Editing a nanobody against a Bacteroidaceae DUF1493 family protein

The target is a DUF1493 family protein from Bacteroidaceae, or possibly one domain of it: MKVQINRDLIRLIEEYAGSLDAFSDIENISLYHDLSIYGDNADELLSKYSSLFNVSMNEFHFNDYFPEEGDEISGFIKGLFKGKEKKYKPLTIEGLRQGIINKKLN

The starting nanobody, numbered sequentially along its chain: QVQLQESGGGLVQAGGSLRLSCAASGRTIKFKLEGWYRQAPGKERELVATIADDGDTYYADSVRGRFTIARDNAKNTVYLQMNSLNPEDTAVYYCNAIYRDSRTGRYQEYWGQGTQVTVSS

Computed backbone of the complex, before any changes:
């Protein structure tokens, strides 16, 4: 069990989301869907994650998981396209931890 | 083609200072994150410091308070000011940059060739 890696990963996420103490099951917290981390903030977080934990991002497709900063405008038409704005896959804290173990995120 | 070139390494006495430079050349792109790593003989490469495009910085605990990372956007150069050096800072220092292409959503990573820093006791 890599307790120190888990603490460093949580600390990194908290730089962008604030304290996670209110969550009872942090492993299943999604960066975008639960913490509203996307666009430039998600890009910065993932860049630091790659650097800090030596995780390859070469196979990671950012827009499968996160909207770009400007894509929130498309949210104004959510009511017209119910279900369509939910195309983004969840990237959870557990998923990030697995990326550290595997040395790559995909 | 983006290339990173380190400079400023060398031999210095314990307690001394050095400033490393990492100049980016080739295609003009704005990196999301730039940073410095180091690798001492027989050890794994470790992150030393990073600076994001918005100026936010991150430092390893072993160097916090002694090293400062800064970016000069006009020169496309990132600096690592290293003060209060000790022999445990002896390593090859590598600069690194991360870019994400917003058209494809893909990350690209660039590395310099490294510069030797040797701190004598």
């Amino acid at each position: 069990m890599k307790v120190q890696i888990n603490r460093d990963l949580i600390r990194l996420i908290e730089e962008y989301a604030g304290s996670l103490d209110a969550f009872s099951d942090i492993e299943n917290i999604s960066l975008y869907h639960d913490l509203s981390i996307y666009g430039d903030n998600a890009d910065e977080l993932l860049s630091k994650y790659s650097s800090l934990f030596n995780v390859s991002m070469n196979e990671f497709h950012f827009n499968d998981y996160f909207p770009e900063e400007g894509d929130e405008i498309s949210g104004f038409i959510k009511g017209l396209f119910k279900g369509k704005e939910k195309k983004y896959k969840p990237l959870t804290i557990e998923g990030l931890r697995q990326g550290i173990i595997n040395k790559k995120l995909n | 083609q983006v290339q990173l070139q380190e400079s400023g390494g060398g031999l210095v006495q314990a307690g001394g200072s050095l400033r490393l430079s990492c100049a980016a050349s080739g295609r003009t792109i704005k990196f999301k994150l730039e940073g410095w790593y180091r690798q001492a003989p027989g050890k794994e490469r470790e992150l030393v410091a990073t600076i994001a495009d918005d100026g936010d910085t991150y430092y390893a605990d072993s160097v916090r308070g002694r090293f400062t990372i800064a970016r000069d956007n006009a020169k496309n150069t990132v600096y690592l000011q290293m003060n209060s050096l000790n022999p445990e800072d002896t390593a090859v220092y590598y600069c690194n940059a991360i870019y994400r292409d917003s058209r494809t959503g893909r990350y690209q990573e660039y590395w310099g060739q490294g510069t030797q820093v040797t701190v004598s006791s």

Every structure and every effect on binding described here is computed rather than measured.

The first design makes the edit R106N in the binder's CDR3, where R106 hydrogen-bonds to the backbone of target N58 and both bonds to and rests against target H61. With R106N, predicted binding comes out far weaker than for the starting design. The model finds no reliable placement for the nanobody. Asparagine can form hydrogen bonds too, but it is probably too short to lie along this target loop.

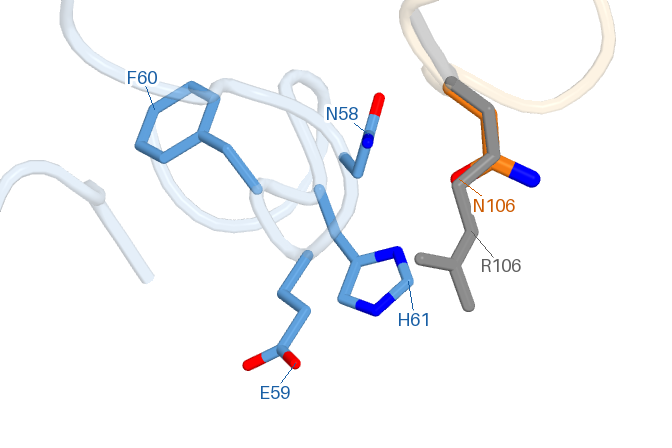
R106N near target N58, E59, F60 and H61, with the old side chain in gray, the new one in orange and target residues in blue. Dashes in these pictures mark polar contacts in a single prediction; the discussion ignores those that don't recur across predictions.

The next design combines K32Y in CDR1 with E109Q in CDR3. K32 lies against D43 and E44 on a target helix, while E109 only grazes target S50. When both edits are applied, contact with the target should weaken sharply. The complex is too uncertain to read contacts from, and the loss cannot be assigned to either edit alone.

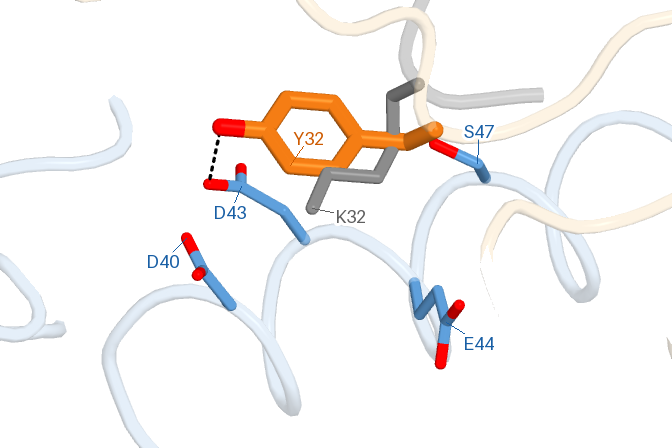
K32Y beside target D40, D43, E44 and S47.

R100W replaces a CDR3 arginine that forms salt bridges with target D43 and E68 and leans on D43 and F62. For this variant, predicted affinity declines steeply, and no dependable pose emerges. Tryptophan might suit F62, but it likely leaves the acidic residues without a positive partner while adding rigid bulk between them.

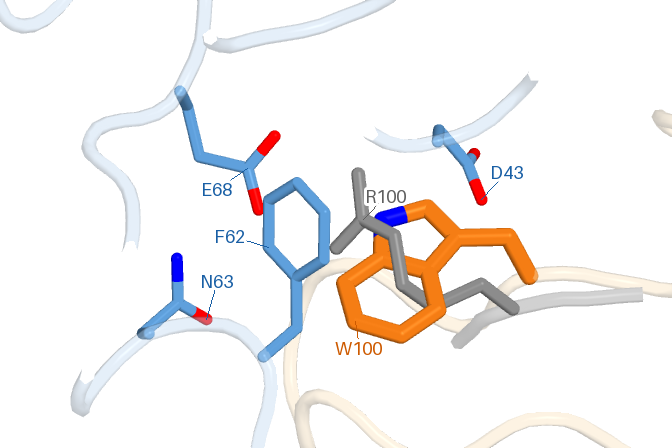
R100W laid onto the earlier design's pose, with target D43, F62, N63 and E68.

L33F changes a CDR1 leucine that sits against the target helix at S47 and K48. The edit seems to hurt predicted binding badly, leaving the nanobody's position unresolved. Both side chains are hydrophobic, so the likely problem is shape: a broad ring may not fit so close to the helix.

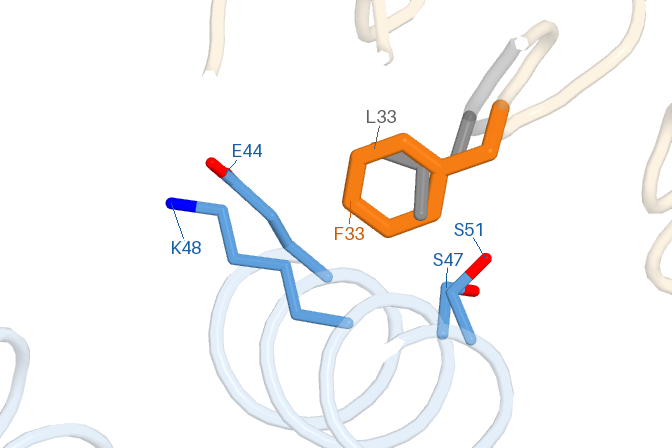
L33F beside target E44, S47, K48 and S51.

Y107F removes the hydroxyl from a CDR3 tyrosine that hydrogen-bonds to target D43 and nestles among M57, F60 and F62. With Y107F, modelled binding comes out stronger than for the starting design, and this becomes the best design so far. F107 gives up the hydrogen bond, keeps the hydrophobic neighbors and also reaches target L46. In such a nonpolar pocket, the bond may not repay the cost of taking a hydroxyl out of water.

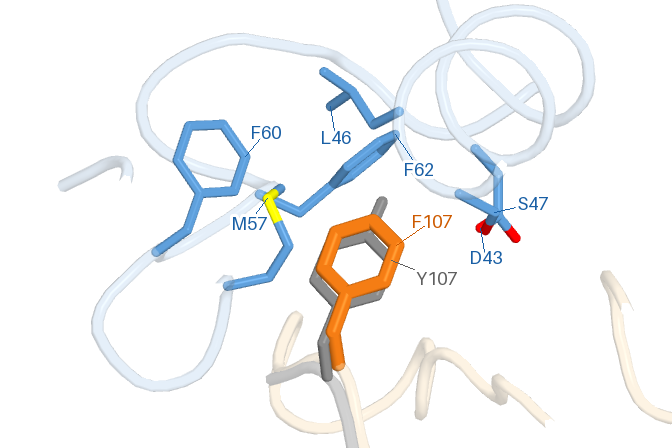
Y107F among target D43, L46, S47, M57, F60 and F62.

With F107 in place, the next design pairs R100I and G105S in CDR3. R100 bridges target D43 and E68, and G105 makes a backbone-to-backbone hydrogen bond with target F62. When the pair is applied, the modelled interaction weakens greatly and has no trustworthy geometry. Losing the charge or crowding the glycine site could each be responsible, and this design cannot separate them.

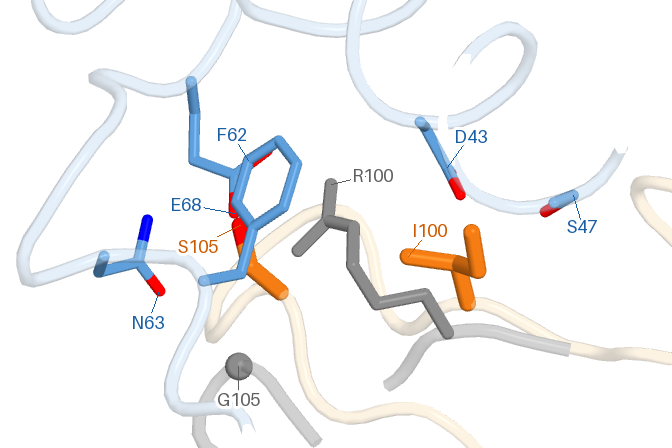
R100I and G105S laid onto the earlier design's pose, with target D43, S47, F62, N63 and E68.

K32Y and L33P change adjacent CDR1 residues, the first touching target D43 and E44 and the second S47 and K48. For this variant, computed affinity falls far below the best design so far, with no credible docking. Proline restricts the backbone and removes an amide hydrogen, which could distort CDR1, though the tyrosine may share the blame.

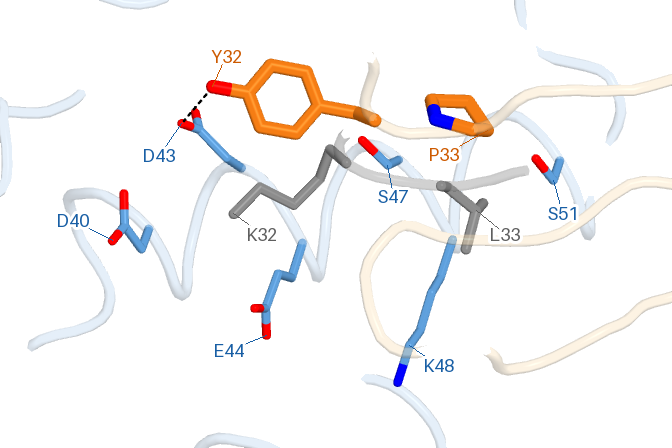
L33P and K32Y near target D40, D43, E44, S47, K48 and S51.

L33D puts an acid in place of the binder leucine that contacts target S47 and K48. It seems to hurt predicted binding severely, and the model settles on no clear complex. Although K48 offers a positive charge nearby, aspartate probably sacrifices useful nonpolar contact and is costly to bury on a helix that also carries D43 and E44.

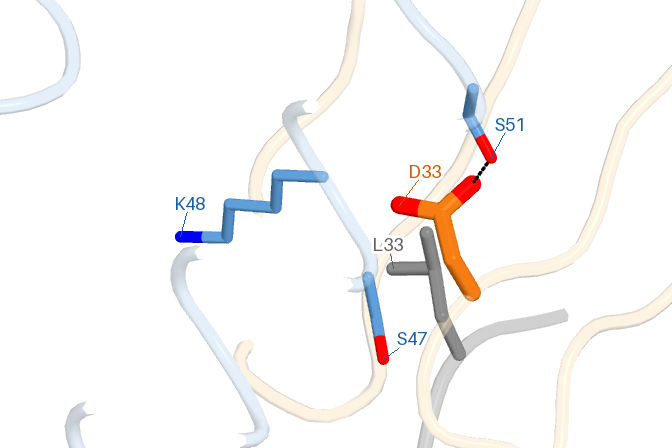
L33D beside target S47, K48 and S51.

G105A adds a methyl group at the CDR3 glycine whose backbone bonds to that of target F62. With G105A, predicted binding comes out far weaker than for the best design so far, and the pose is uncertain. The close approach of the backbones may leave no room for a side chain, or the loop may need angles that only glycine adopts easily. Either would also fit the design containing G105S.

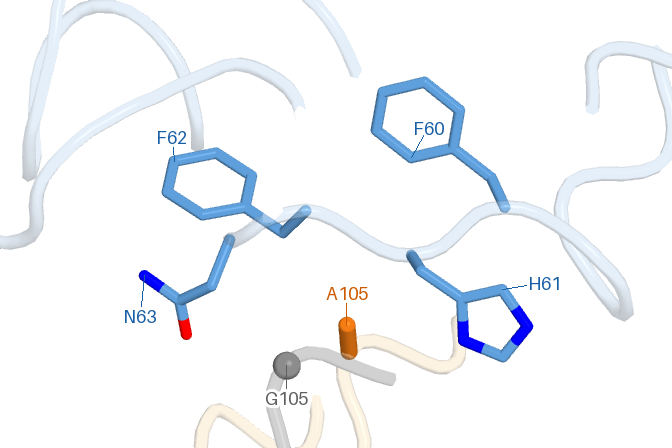
G105A beside target F60, H61, F62 and N63.

R106W replaces the binder arginine that, in the best design so far, bonds to the backbone of target N58 and rests on H61. When R106W is applied, contact with the target should weaken, so the edit is dropped. W106 spreads over target E59, F60 and H61, and binder T104 gains a backbone hydrogen bond to H61, but the N58 bond is gone. A large side chain apparently preserves the pose where asparagine does not, while arginine supplies both length and a hydrogen-bonding tip.

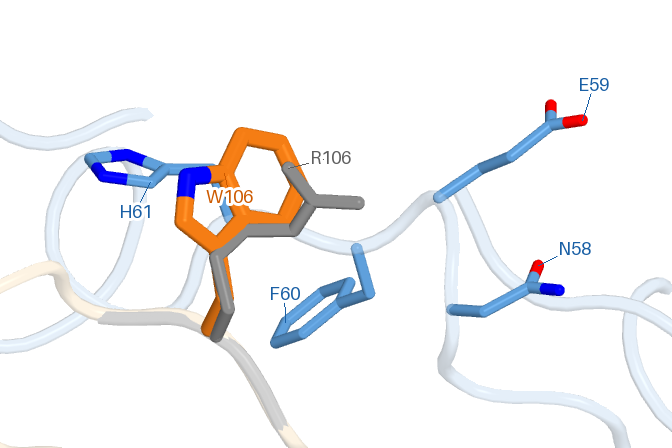
R106W along target N58, E59, F60 and H61.

S102T and Q108E come together in CDR3. S102 only brushes target N63 and E68, and Q108 has no consistent contact with the target. For this variant, predicted affinity improves, and both edits are carried forward. T102 now rests against E68, while E108 still has no regular partner. The added methyl may fill a small gap, but an indirect effect of the new charge is also possible, so neither edit can take the credit alone.

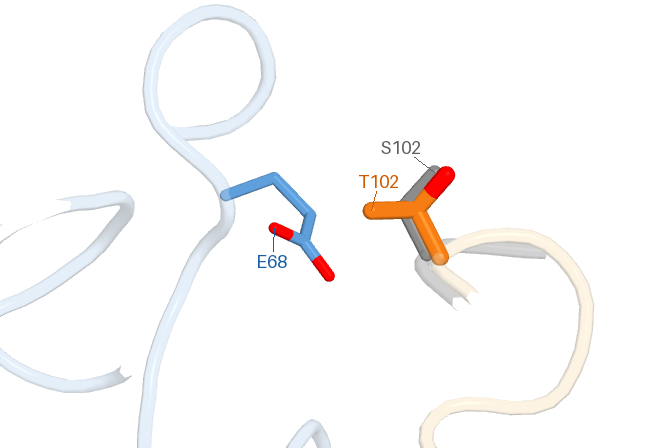
S102T beside target E68.

The next design combines K32Y with the reversion F107Y. K32 touches target D43 and E44, and F107 sits among L46, M57, F60 and F62. The pair seems to hurt predicted binding and is not kept. Both tyrosines hydrogen-bond to target D43, Y107 retains the pocket contacts, and Y32 also meets D40. Binder K30 gains a salt bridge to D40 and binder D54 touches E44, but binder L47 and T102 lose target S51 and E68, respectively. The decline fits the earlier preference for F107, although K32Y is not tested alone. Extra polar bonds evidently do not guarantee a better prediction.

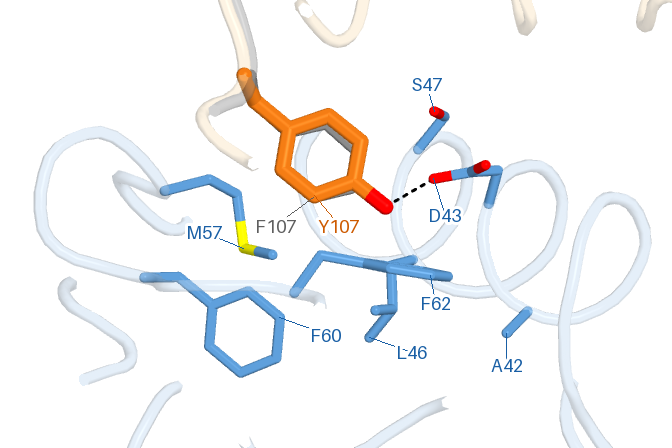
F107Y among target A42, D43, L46, S47, M57, F60 and F62.

D56E in CDR2 is paired with R100K in CDR3. D56 forms a salt bridge with target K48 while lying near the like charges of E15 and E44, and R100 bridges D43 and E68. With these edits, computed binding comes out far weaker than for the best design so far, without a reliable pose. Both charges are conserved, so geometry may matter: lysine lacks arginine's broad, forked tip, and glutamate could extend closer to the target's acids. The effects cannot be told apart.

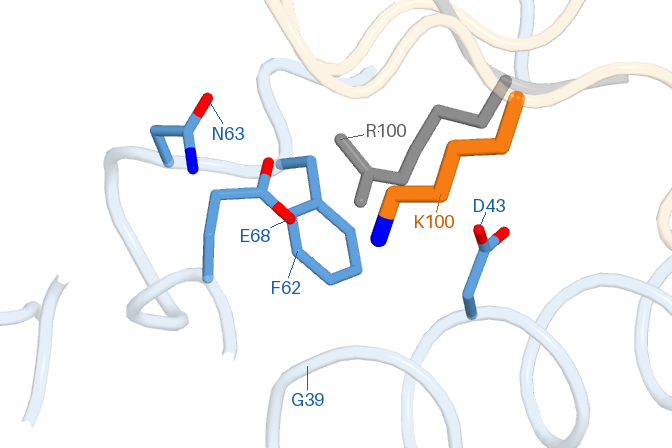
R100K laid onto the earlier design's pose, with target G39, D43, F62, N63 and E68.

I98Q changes a CDR3 isoleucine that lies against target S47. When I98Q is applied, contact with the target should weaken, so isoleucine stays. Q98 still touches S47 and adds hydrogen bonds to its backbone and to target S51. These contacts do not explain the decline, though burying a flexible polar side chain may cost more than the bonds return.

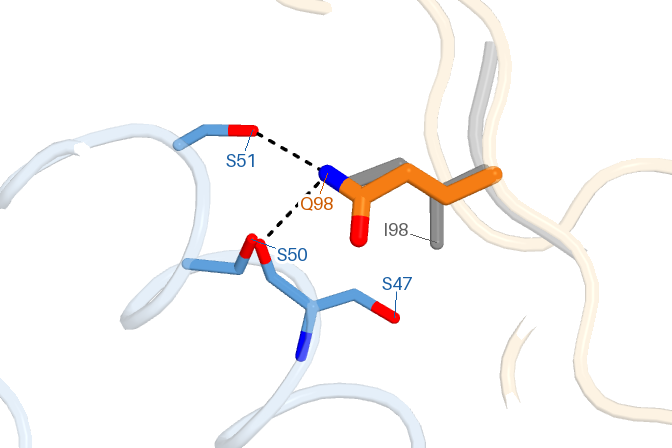
I98Q beside target S47, S50 and S51.

F107W enlarges the binder ring held among target L46, M57, F60 and F62. For this variant, predicted affinity drops steeply, and the nanobody cannot be placed with confidence. Since phenylalanine and tyrosine both fit, the pocket probably has room for a single ring but not for tryptophan's fused pair.

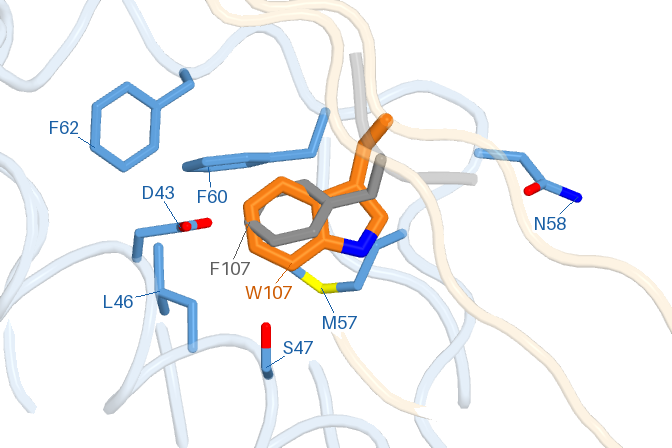
F107W among target D43, L46, S47, M57, N58, F60 and F62.

R100N substitutes a short, neutral side chain for the binder arginine spanning target D43 and E68. It seems to hurt predicted binding greatly and yields no convincing complex. Taken with the tryptophan result, this suggests that neither polarity nor bulk can replace arginine's charge and reach. The designs containing isoleucine and lysine agree, though each carries another edit.

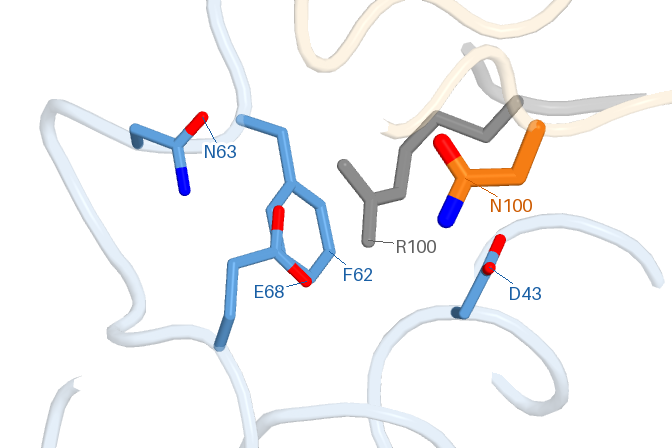
R100N laid onto the earlier design's pose, with target D43, F62, N63 and E68.

K32L replaces the CDR1 lysine lying against target D43 and E44. With K32L, modelled binding comes out stronger than for the best design so far, and the edit is kept. L32 contacts D43 and S47, and binder D56 no longer sits close to the like charge of E44. The lysine makes no salt bridge in the starting model despite its acidic neighbors, so a compact nonpolar side chain may cover this helix at less cost. The eased repulsion could also help.

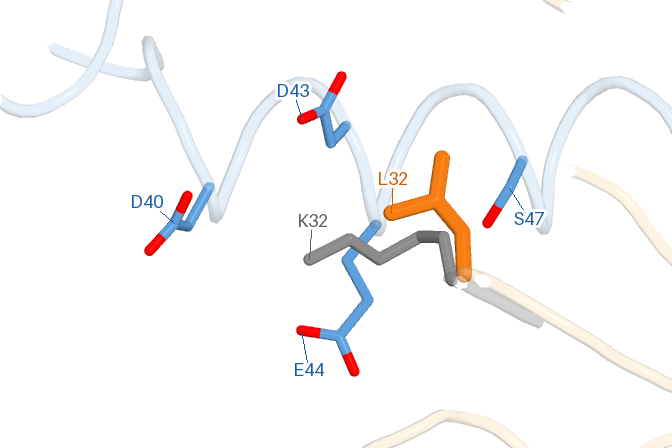
K32L beside target D40, D43, E44 and S47.

L33V shortens the neighboring binder leucine, which touches target S47 and K48. When L33V is applied, contact with the target should persist about unchanged, and leucine is retained. V33 keeps the same partners. Binder D54 gains a salt bridge with K48, while framework residues Y37 and L47 lose their hydrogen bond and close contact, respectively, with target S51. These shifts may offset each other. Unlike phenylalanine or aspartate, a modest aliphatic side chain appears to be tolerated here.

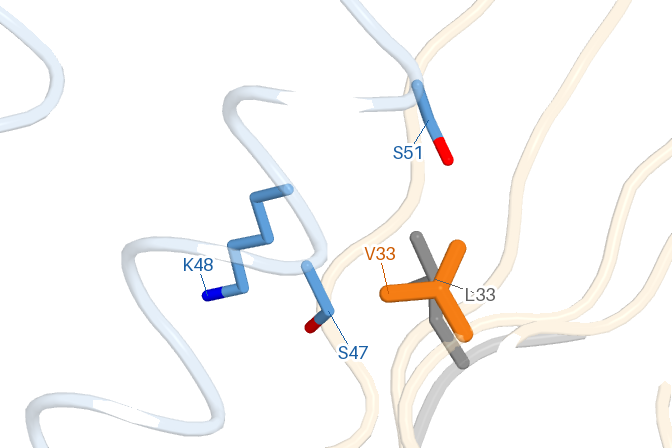
L33V beside target S47, K48 and S51.

The best design overall carries K32L, S102T, Y107F and Q108E. It is predicted to bind far better than the starting nanobody, and its interface is modelled with confidence.

Its sequence is: QVQLQESGGGLVQAGGSLRLSCAASGRTIKFLLEGWYRQAPGKERELVATIADDGDTYYADSVRGRFTIARDNAKNTVYLQMNSLNPEDTAVYYCNAIYRDTRTGRFEEYWGQGTQVTVSS

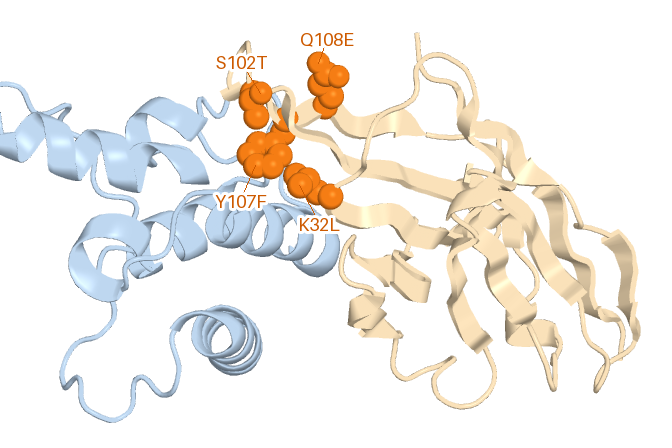
The whole final complex, with the target in pale blue, the binder in pale orange and the side chains that differ from the start as orange spheres.

The predictions favor a binder whose CDR3 carries much of the interface. They call for phenylalanine at 107 in the target pocket of L46, M57, F60 and F62, and arginine at 100 between target D43 and E68. Glycine at 105 allows the backbone bond to target F62, and arginine at 106 reaches the backbone of N58. T102, against target E68, and E108 are supported only as a pair.

Along the target helix from D43 to L52, the predictions favor aliphatic side chains: leucine at binder position 32, leucine or valine at 33, and isoleucine at 98. Binder Y37, L47 and Y58 cover target S51 and L52, and binder D56 pairs with K48, though none of these is tested alone. Binder D54 and D56 remain near target E44 and E15, respectively, and whether removing those like charges helps is unknown.

The predictions disfavor replacing R100, G105 or R106, enlarging the side chain at 33 or 107, and putting an acid at 33. They also argue against trading nonpolar contact for hydrogen bonds at 98 or 107, even where the new bonds form.